# Editing a nanobody against cysteine dioxygenase

The target was cysteine dioxygenase from Rhodanobacteraceae.

Target sequence: MYDALTPSIRAWSKRILQTIDACVRDHKQVDVDNVVSALSSVATWPGCPQSGMLFSAPITPAYRRIPLGVGTARNYEALLILWPPGHATPLHDHDGLWGMEFVLDGVLEVESFQLCPQPPVHLEHDHSLVVGVGDHIAFSQADYAHRCRNLSKTRQALSLHVYGGELNCYRSFTHDDGQWFSEFHRTTRDEATST

Starting nanobody, numbered sequentially rather than by an antibody scheme: QVQLVESGGGVVQTGDSLMLSCTVSGHISGINFMGWFRQTPRKQREFVAAIKWNSHMIIYGNSVKGRFTVSRDNAKNMVYLRMNSLKPEDTAVYFCAVSFTGGNYIVRPERVNYWGQGTQVTVSS

The predicted pose of the binder on its target:
Amino acid sequence: MYDALTPSIRAWSKRILQTIDACVRDHKQVDVDNVVSALSSVATWPGCPQSGMLFSAPITPAYRRIPLGVGTARNYEALLILWPPGHATPLHDHDGLWGMEFVLDGVLEVESFQLCPQPPVHLEHDHSLVVGVGDHIAFSQADYAHRCRNLSKTRQALSLHVYGGELNCYRSFTHDDGQWFSEFHRTTRDEATST
Amino acid sequence: QVQLVESGGGVVQTGDSLMLSCTVSGHISGINFMGWFRQTPRKQREFVAAIKWNSHMIIYGNSVKGRFTVSRDNAKNMVYLRMNSLKPEDTAVYFCAVSFTGGNYIVRPERVNYWGQGTQVTVSS
């Protein structure tokens, strides 16, 4: 539950929301580079969480999307993702939104793909990377998809995610026998109790 | 101003290994990523690999993952590309590249701040 976050983490998250608000305020088109630059040191800010210290009480390891907030004009969303050891996402898109993902604790492997514009559904593997604490990825194009995995078999990982709107749905993709398939999903989130 | 000088190119056979080097000089204090692109005639520069100057973040292009390794020596201001299991399709001019921007931006050539002059690698059948 959102209220279980420590006061220092809530203060840290408030600073994130204020920082993003300053970058996106009164702009029809968001300059993703400006948001990335403003958040580039987020892992060093006082109160930045660690994967084992998010809540006042111990929690069962689970893949969790923990909402931090939505912009005042509903033009971005910020959330934390908690990654159990070895957890991998499907290959997925982001509903055409721009986005950025900062690693706060642990290490994530990211395999980045480009969605081809012409039917039938077709993706091309573009690059792969390993993202550690203080590092990030960003994307500004609707034709982006990726697959992410916590590389540790023993430790949780934690990441900050910012998307250029509320990410309420996404597609996942599988490749089988020379063909690509997609499946629609609604995003699930931990319940937030903002005060 | 940053200057980049590549070396180590040459002619090799399919299956061979080769290591490229890039020496970095000039105003280097702002460098975030260093890496490698390659280009064949009439094509855009293709991202090969990059390494963050002061962390363990490494990026590989799909066509070279598992065969090429990027590394650095900060004391000598150098970045390297070890190319194993070379194929004829690896034939290209290889360019050293620098970006001052973090994250995965260096994978796009328009995000590169400085380029080297290039070194030719030719892989014969």

All structures and effects of edits described here were inferred from computer predictions, not measured.

## Step 1: Lys52Glu

Lys52, in the binder's CDR2 loop, formed a salt bridge with target Asp135, and Lys52Glu reversed its charge. The edit is expected to hurt greatly. The variant could not be placed reliably on the target, probably because an attractive pair had become two repelling carboxylates. The starting design remained the parent, the best design so far and the basis for the next edit.

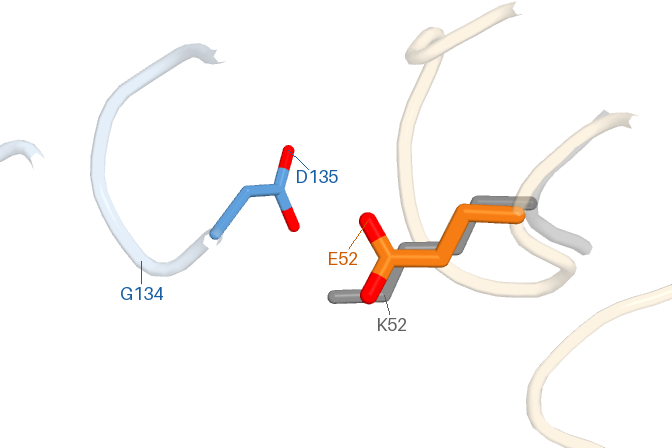
Lys52Glu laid onto the parent's pose, with the old side chain in gray, the new one in orange, and target Gly134 and Asp135 in blue. Throughout, dashed lines are the polar contacts of just the one model drawn; the text counts only contacts that most of the models share.

## Step 2: Ser55Leu

Ser55Leu replaced a small polar CDR2 residue that only grazed target Asp135. This is expected to hurt badly. No dependable binding arrangement emerged, perhaps because a bulky hydrocarbon fits poorly beside a carboxylate that needs water or hydrogen-bond donors. Ser55 stayed.

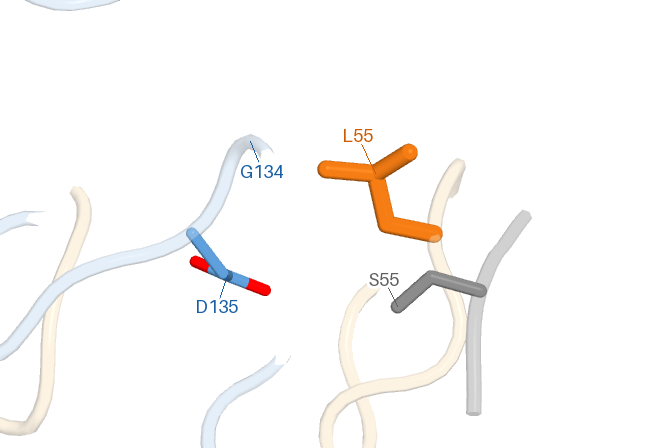
Ser55Leu beside target Gly134 and Asp135.

## Step 3: Ile58Val and Gly103Thr

Ile58Val shortened a CDR2 residue that lightly touched target Ser128, Leu129 and Val130. Gly103Thr added a side chain in CDR3, where glycine had brushed target His136. Together, the edits are expected to help, and both entered the new parent.

Val58 packed against target Val130 and formed a backbone-to-backbone hydrogen bond with it. Thr103 rested against Asp33 and Val36 on a target helix, while binder Tyr105 lost its packing on target Ala138. Valine may have eased pairing with the target strand, and threonine may have filled a gap, but their contributions could not be separated.

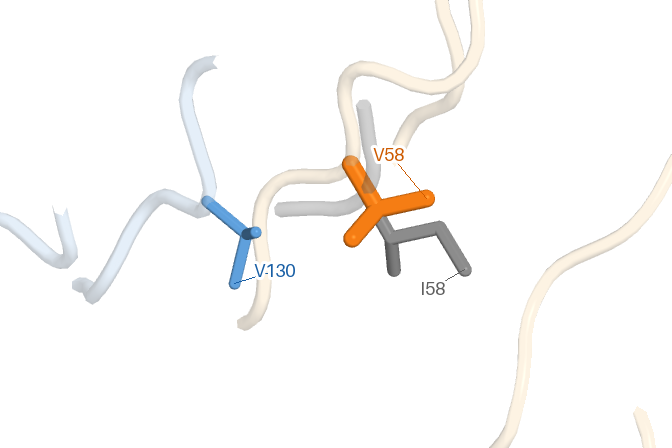
Ile58Val with target Val130.

## Step 4: Val107Glu

In CDR3, Val107 lay against target His127. Val107Glu, which made this side chain longer and acidic, is expected to hurt severely. The prediction no longer settled on a convincing complex. A plausible reason is that covering the histidine ring suited a compact nonpolar group, whereas a carboxylate would be costly to strip of water. The parent kept valine.

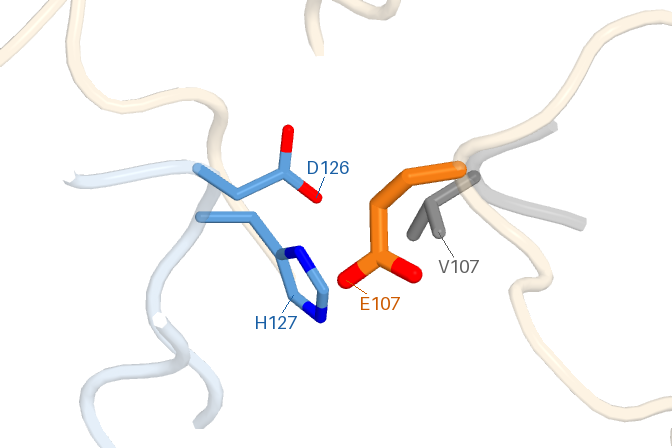
Val107Glu overlaid on the parent's pose, near target Asp126 and His127.

## Step 5: Ser55Arg

In the current parent, Ser55 donated a hydrogen bond to target Asp135. Ser55Arg put a positive charge beside that acid. It is expected to hurt considerably, and was not kept.

Arg55 did form a salt bridge with target Asp135, packed against Gly134 and Asp135, and hydrogen-bonded to the target backbone at Val133. These contacts did not explain the loss. Taken with the leucine result, it suggested that size mattered more here than complementary charge.

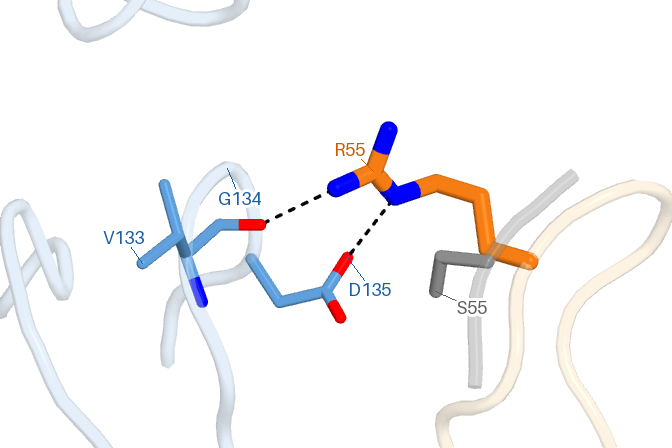
Ser55Arg alongside target Val133, Gly134 and Asp135.

## Step 6: Tyr105Asp and Val107Ser

Two CDR3 residues became smaller and more polar. Tyr105Asp removed a ring that skimmed target Ala138, and Val107Ser replaced the side chain resting on target His127. The pair is expected to hurt, so the parent stood.

Asp105 made only glancing contact with target Ala138, Ser140 and Gln141, while Ser107 hydrogen-bonded to target Asp126. New hydrogen bonds also joined binder Thr101 and Gly102 to target Asp33, and the backbones of binder Asn104 and target Ala138. However, binder Val58 lost its packing and backbone bond with target Val130, and binder Asn62 lost its backbone bond with target Asp126. The added polar contacts apparently did not repay the lost packing and strand pairing, though neither edit could be blamed alone.

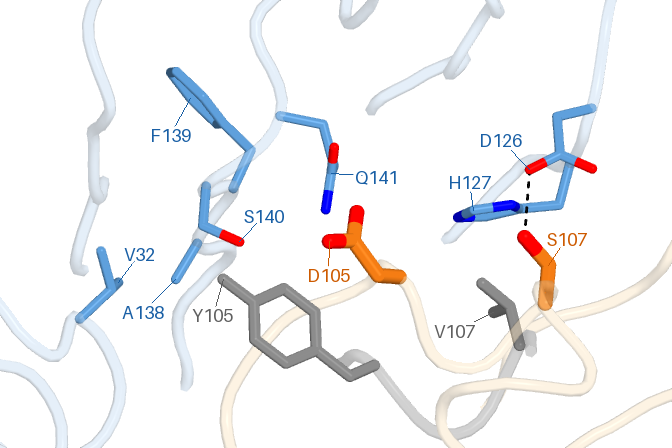
Tyr105Asp and Val107Ser with target residues including Asp126, His127, Ala138, Ser140 and Gln141.

## Step 7: Ile59Glu

Ile59Glu introduced an acid where the CDR2 isoleucine packed against target His127 and Leu129. This edit is expected to hurt a great deal, and it was dropped. The binder's placement became uncertain. Alternate residues on a strand point the same way, so His127 and Leu129 probably offered a shared surface better suited to hydrocarbon than to charge.

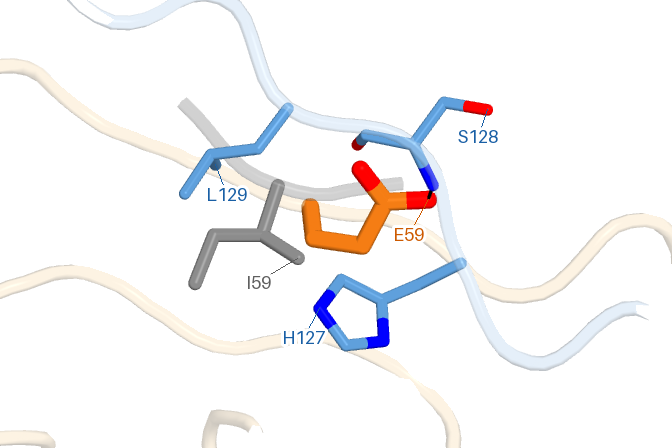
Ile59Glu by target His127, Ser128 and Leu129.

## Step 8: Ile59His

Ile59His placed a polar ring at the same position, where isoleucine had covered target His127 and Leu129. Histidine, too, is expected to hurt greatly. Again no trustworthy complex was predicted, suggesting that avoiding negative charge was not enough: a flat, polar ring may not replace branched hydrocarbon here. Ile59 was retained.

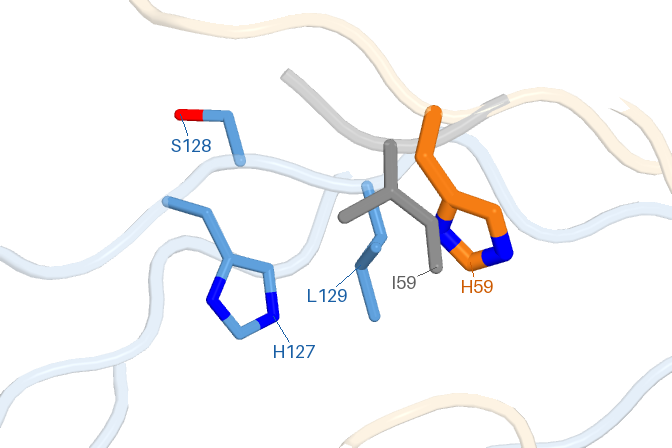
Ile59His with target His127, Ser128 and Leu129.

## Step 9: Ser55Tyr

Ser55Tyr moved the hydroxyl that bonded to target Asp135 onto the end of an aromatic ring. The change is expected to hurt sharply, and the parent was unaltered. The variant had no reliable position on the target. With leucine, arginine and tyrosine all disfavored despite their different chemistry, bulk was the likeliest common cause.

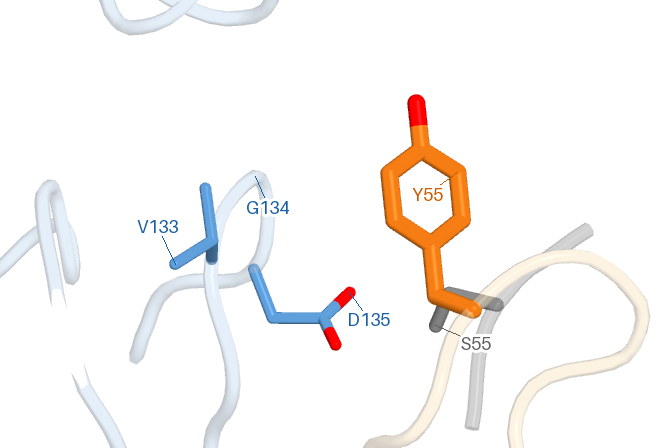
Ser55Tyr near target Val133, Gly134 and Asp135.

## Step 10: Tyr105Trp

Tyr105 in CDR3 had only marginal contact with target Ala138, and Tyr105Trp enlarged its ring system. This edit is expected to help greatly, and the variant became the parent.

Trp105 packed against target Ala138 and Phe139 and hydrogen-bonded to target Asp33. Elsewhere, binder Met57 gained packing on target Val131, and binder Thr103 left target Asp33 and packed on His136. The indole probably suited this spot because its broad face could cover the nonpolar strand residues while its NH reached the acid on the helix.

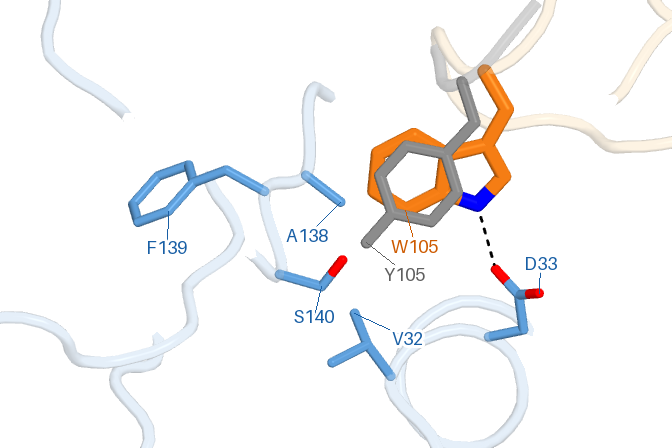
Tyr105Trp among target Val32, Asp33, Ala138, Phe139 and Ser140.

## Step 11: Lys52Arg

Lys52Arg preserved the positive charge of the CDR2 residue paired with target Asp135. It is expected to hurt substantially, so lysine stayed.

Arg52 still made the salt bridge, but binder Met57 lost its packing against target Val131. That modest change hardly accounted for so large an effect. The wider guanidinium group may have displaced nearby parts of the loop, which would mean that this position depended on shape as well as charge.

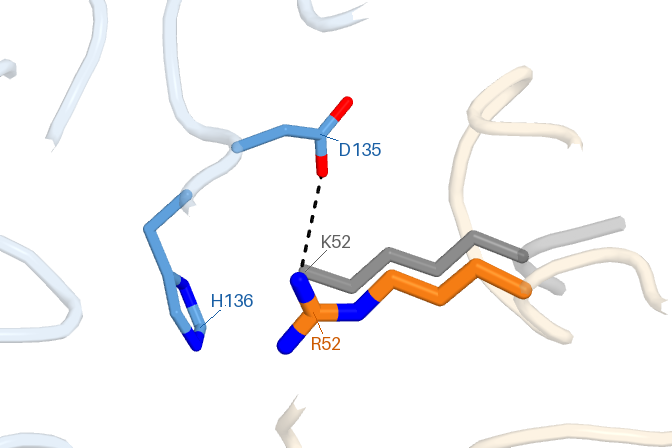
Lys52Arg beside target Asp135 and His136.

## Step 12: Thr103His

Thr103 in CDR3 now sat against target His136 and Ala138. Thr103His, exchanging its short branch for a ring, is expected to hurt badly and was not carried forward.

His103 packed on target Val36 and His136 and hydrogen-bonded to the latter. Meanwhile, binder Trp105 lost its packing on target Phe139, and binder Arg111 lost its salt bridge to target Asp33. The larger residue seemed to gain its own contacts by disturbing the rest of CDR3.

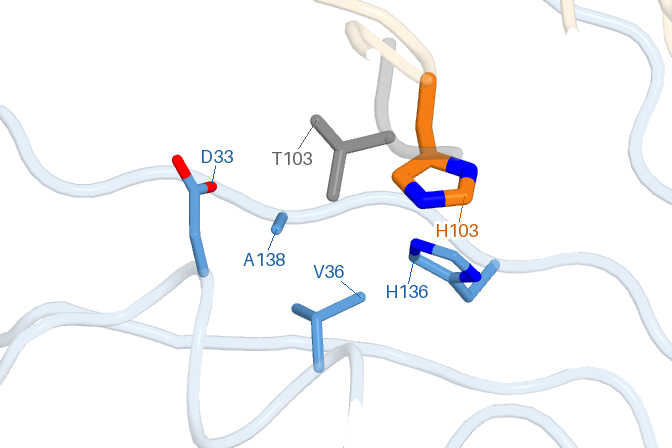
Thr103His with target Asp33, Val36, His136 and Ala138.

## Step 13: Phe100Glu

Phe100Glu put an acid in place of a CDR3 aromatic residue that had no persistent contact with the target. This is expected to hurt severely, and Phe100 remained. No well-defined complex resulted, which direct contacts could not explain. The phenylalanine may have supported the loop's shape, or the added negative charge may have been unfavorable near an acidic target surface.

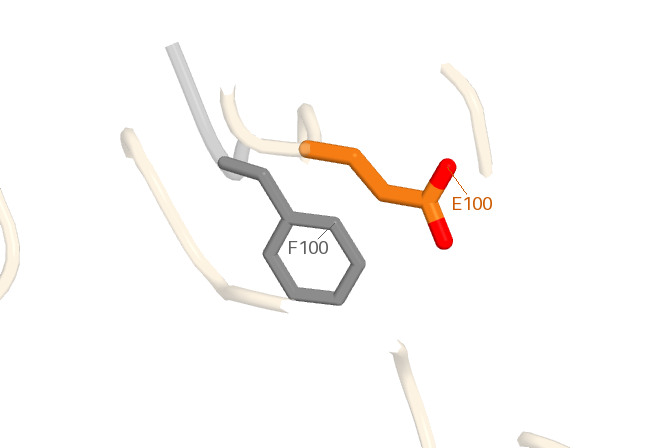
Phe100Glu, with no target residue near enough to be drawn.

## Step 14: Ile59Ala

Ile59Ala trimmed the CDR2 side chain spanning target His127 and Leu129 to a methyl group. The truncation is expected to hurt greatly, leaving the parent in place.

Ala59 still packed against target Leu129 but no longer against His127. Binder Lys65 also lost its hydrogen bond to target Ser128, and binder Thr103 and Asn104 lost packing on target His136 and Leu129, respectively. Alongside the glutamate and histidine results, this suggested a need for both nonpolar character and enough volume.

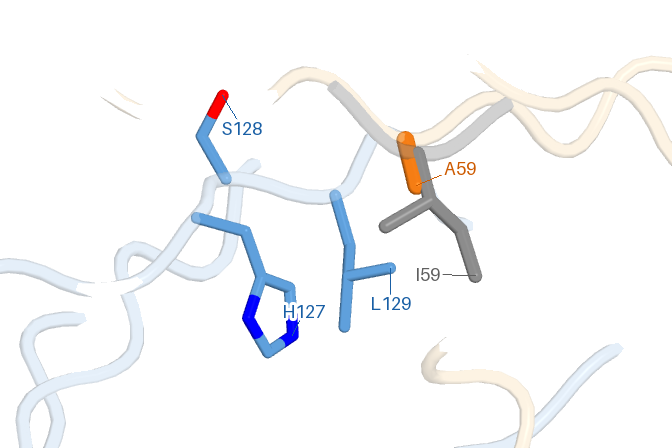
Ile59Ala next to target His127, Ser128 and Leu129.

## Step 15: Lys52Arg and Gly102Leu

Lys52Arg again altered the partner of target Asp135, this time with Gly102Leu at a CDR3 position that just reached target His136. The combination is expected to hurt heavily, and neither edit was kept. The binder could not be positioned with confidence. Since Lys52Arg had been strongly unfavorable alone, leucine evidently failed to rescue it, but its own effect remained unknown.

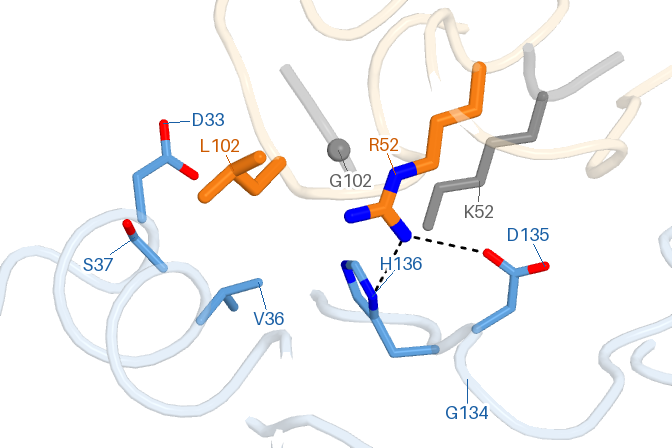
Gly102Leu and Lys52Arg with target residues including Asp33, Val36, Asp135 and His136.

## Step 16: Thr103Leu

Thr103Leu placed a larger, purely nonpolar side chain where threonine met target His136 and Ala138. Leucine is expected to hurt a great deal, so threonine stayed. The prediction gave no credible binding geometry. As with histidine, the side chain may have been too large for the space between the target's helix and strand.

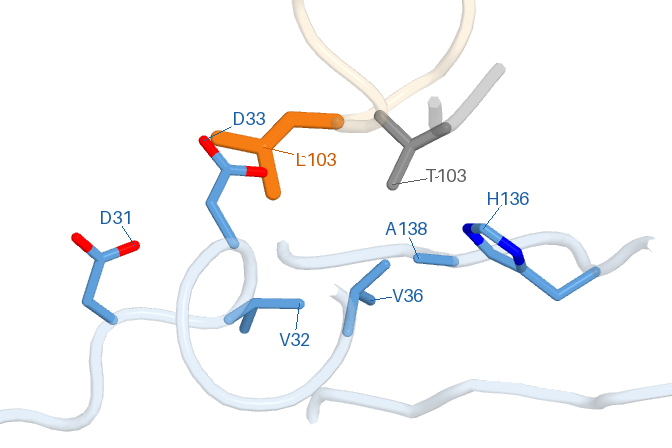
Thr103Leu laid onto the parent's pose, near target residues including Asp33, Val36, His136 and Ala138.

## Step 17: Val58Ile and Arg111Leu

Val58Ile restored the original CDR2 residue where valine packed on target Val130 and bonded to its backbone. Arg111Leu removed the CDR3 charge paired with target Asp33. Together they are expected to hurt severely, and both were discarded.

Ile58 kept the backbone bond but not the packing, Leu111 made no lasting target contact, and binder Met57 lost its packing on target Val131. Losing the salt bridge was a plausible cause, although looser CDR2 packing could also have contributed, and neither edit was tested alone.

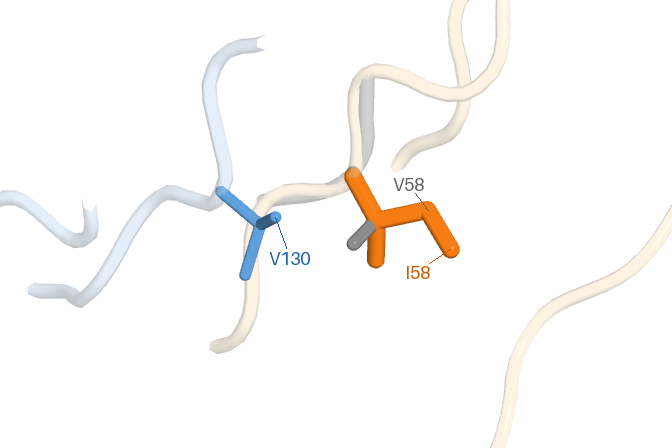
Val58Ile beside target Val130.

## What this target wants from a binder

The best design was the parent from step 10, carrying Ile58Val, Gly103Thr and Tyr105Trp. Relative to the start, these edits together are expected to help greatly, and the interface was predicted with confidence.

Final sequence: QVQLVESGGGVVQTGDSLMLSCTVSGHISGINFMGWFRQTPRKQREFVAAIKWNSHMVIYGNSVKGRFTVSRDNAKNMVYLRMNSLKPEDTAVYFCAVSFTGTNWIVRPERVNYWGQGTQVTVSS

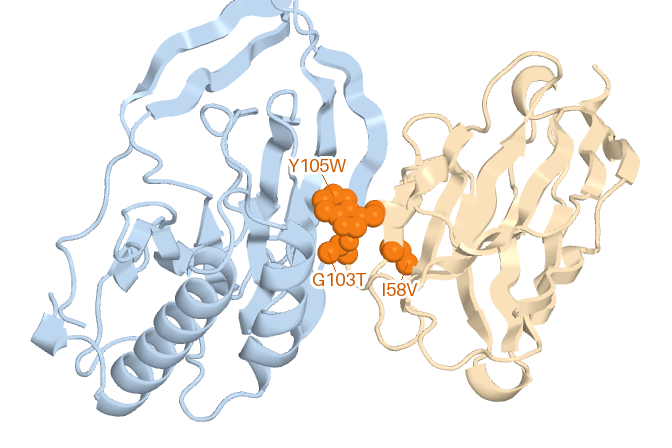
The whole final complex, with the target in pale blue, the binder in pale orange, and side chains that differ from the start as orange spheres.

The predictions favor a binder that pairs with the target strand from His125 to Val131. Binder Val58, Tyr60 and Asn62 made backbone hydrogen bonds to target Val130, Ser128 and Asp126, respectively. Nonpolar side chains covered that strand: Ile59 on target His127 and Leu129, Val107 on His127, and Met57 on Val131. Position 59 appears to need a substantial aliphatic side chain.

Around the strand, the predictions favor partners for the target's acids. These were binder Lys52 and the small donor Ser55 for Asp135, framework Lys65 for Glu109 and Glu111, and Arg111 for Asp33. In CDR3, the clearest single gain came from Trp105, which linked target Ala138 and Phe139 with Asp33. Nearby, compact Thr103 fitted against target His136 and Ala138, while Asn104 packed on target Leu129 and Ile137 and bonded to the Ala138 backbone.

The predictions disfavor acids at binder positions 52, 59, 100 and 107, bulky residues at 55 and 103, a small or polar residue at 59, and even arginine for lysine at 52. They also favor keeping Phe100 despite its lack of steady target contact. A new hydrogen bond or salt bridge was no guarantee of a predicted gain, particularly when existing contacts were lost with it.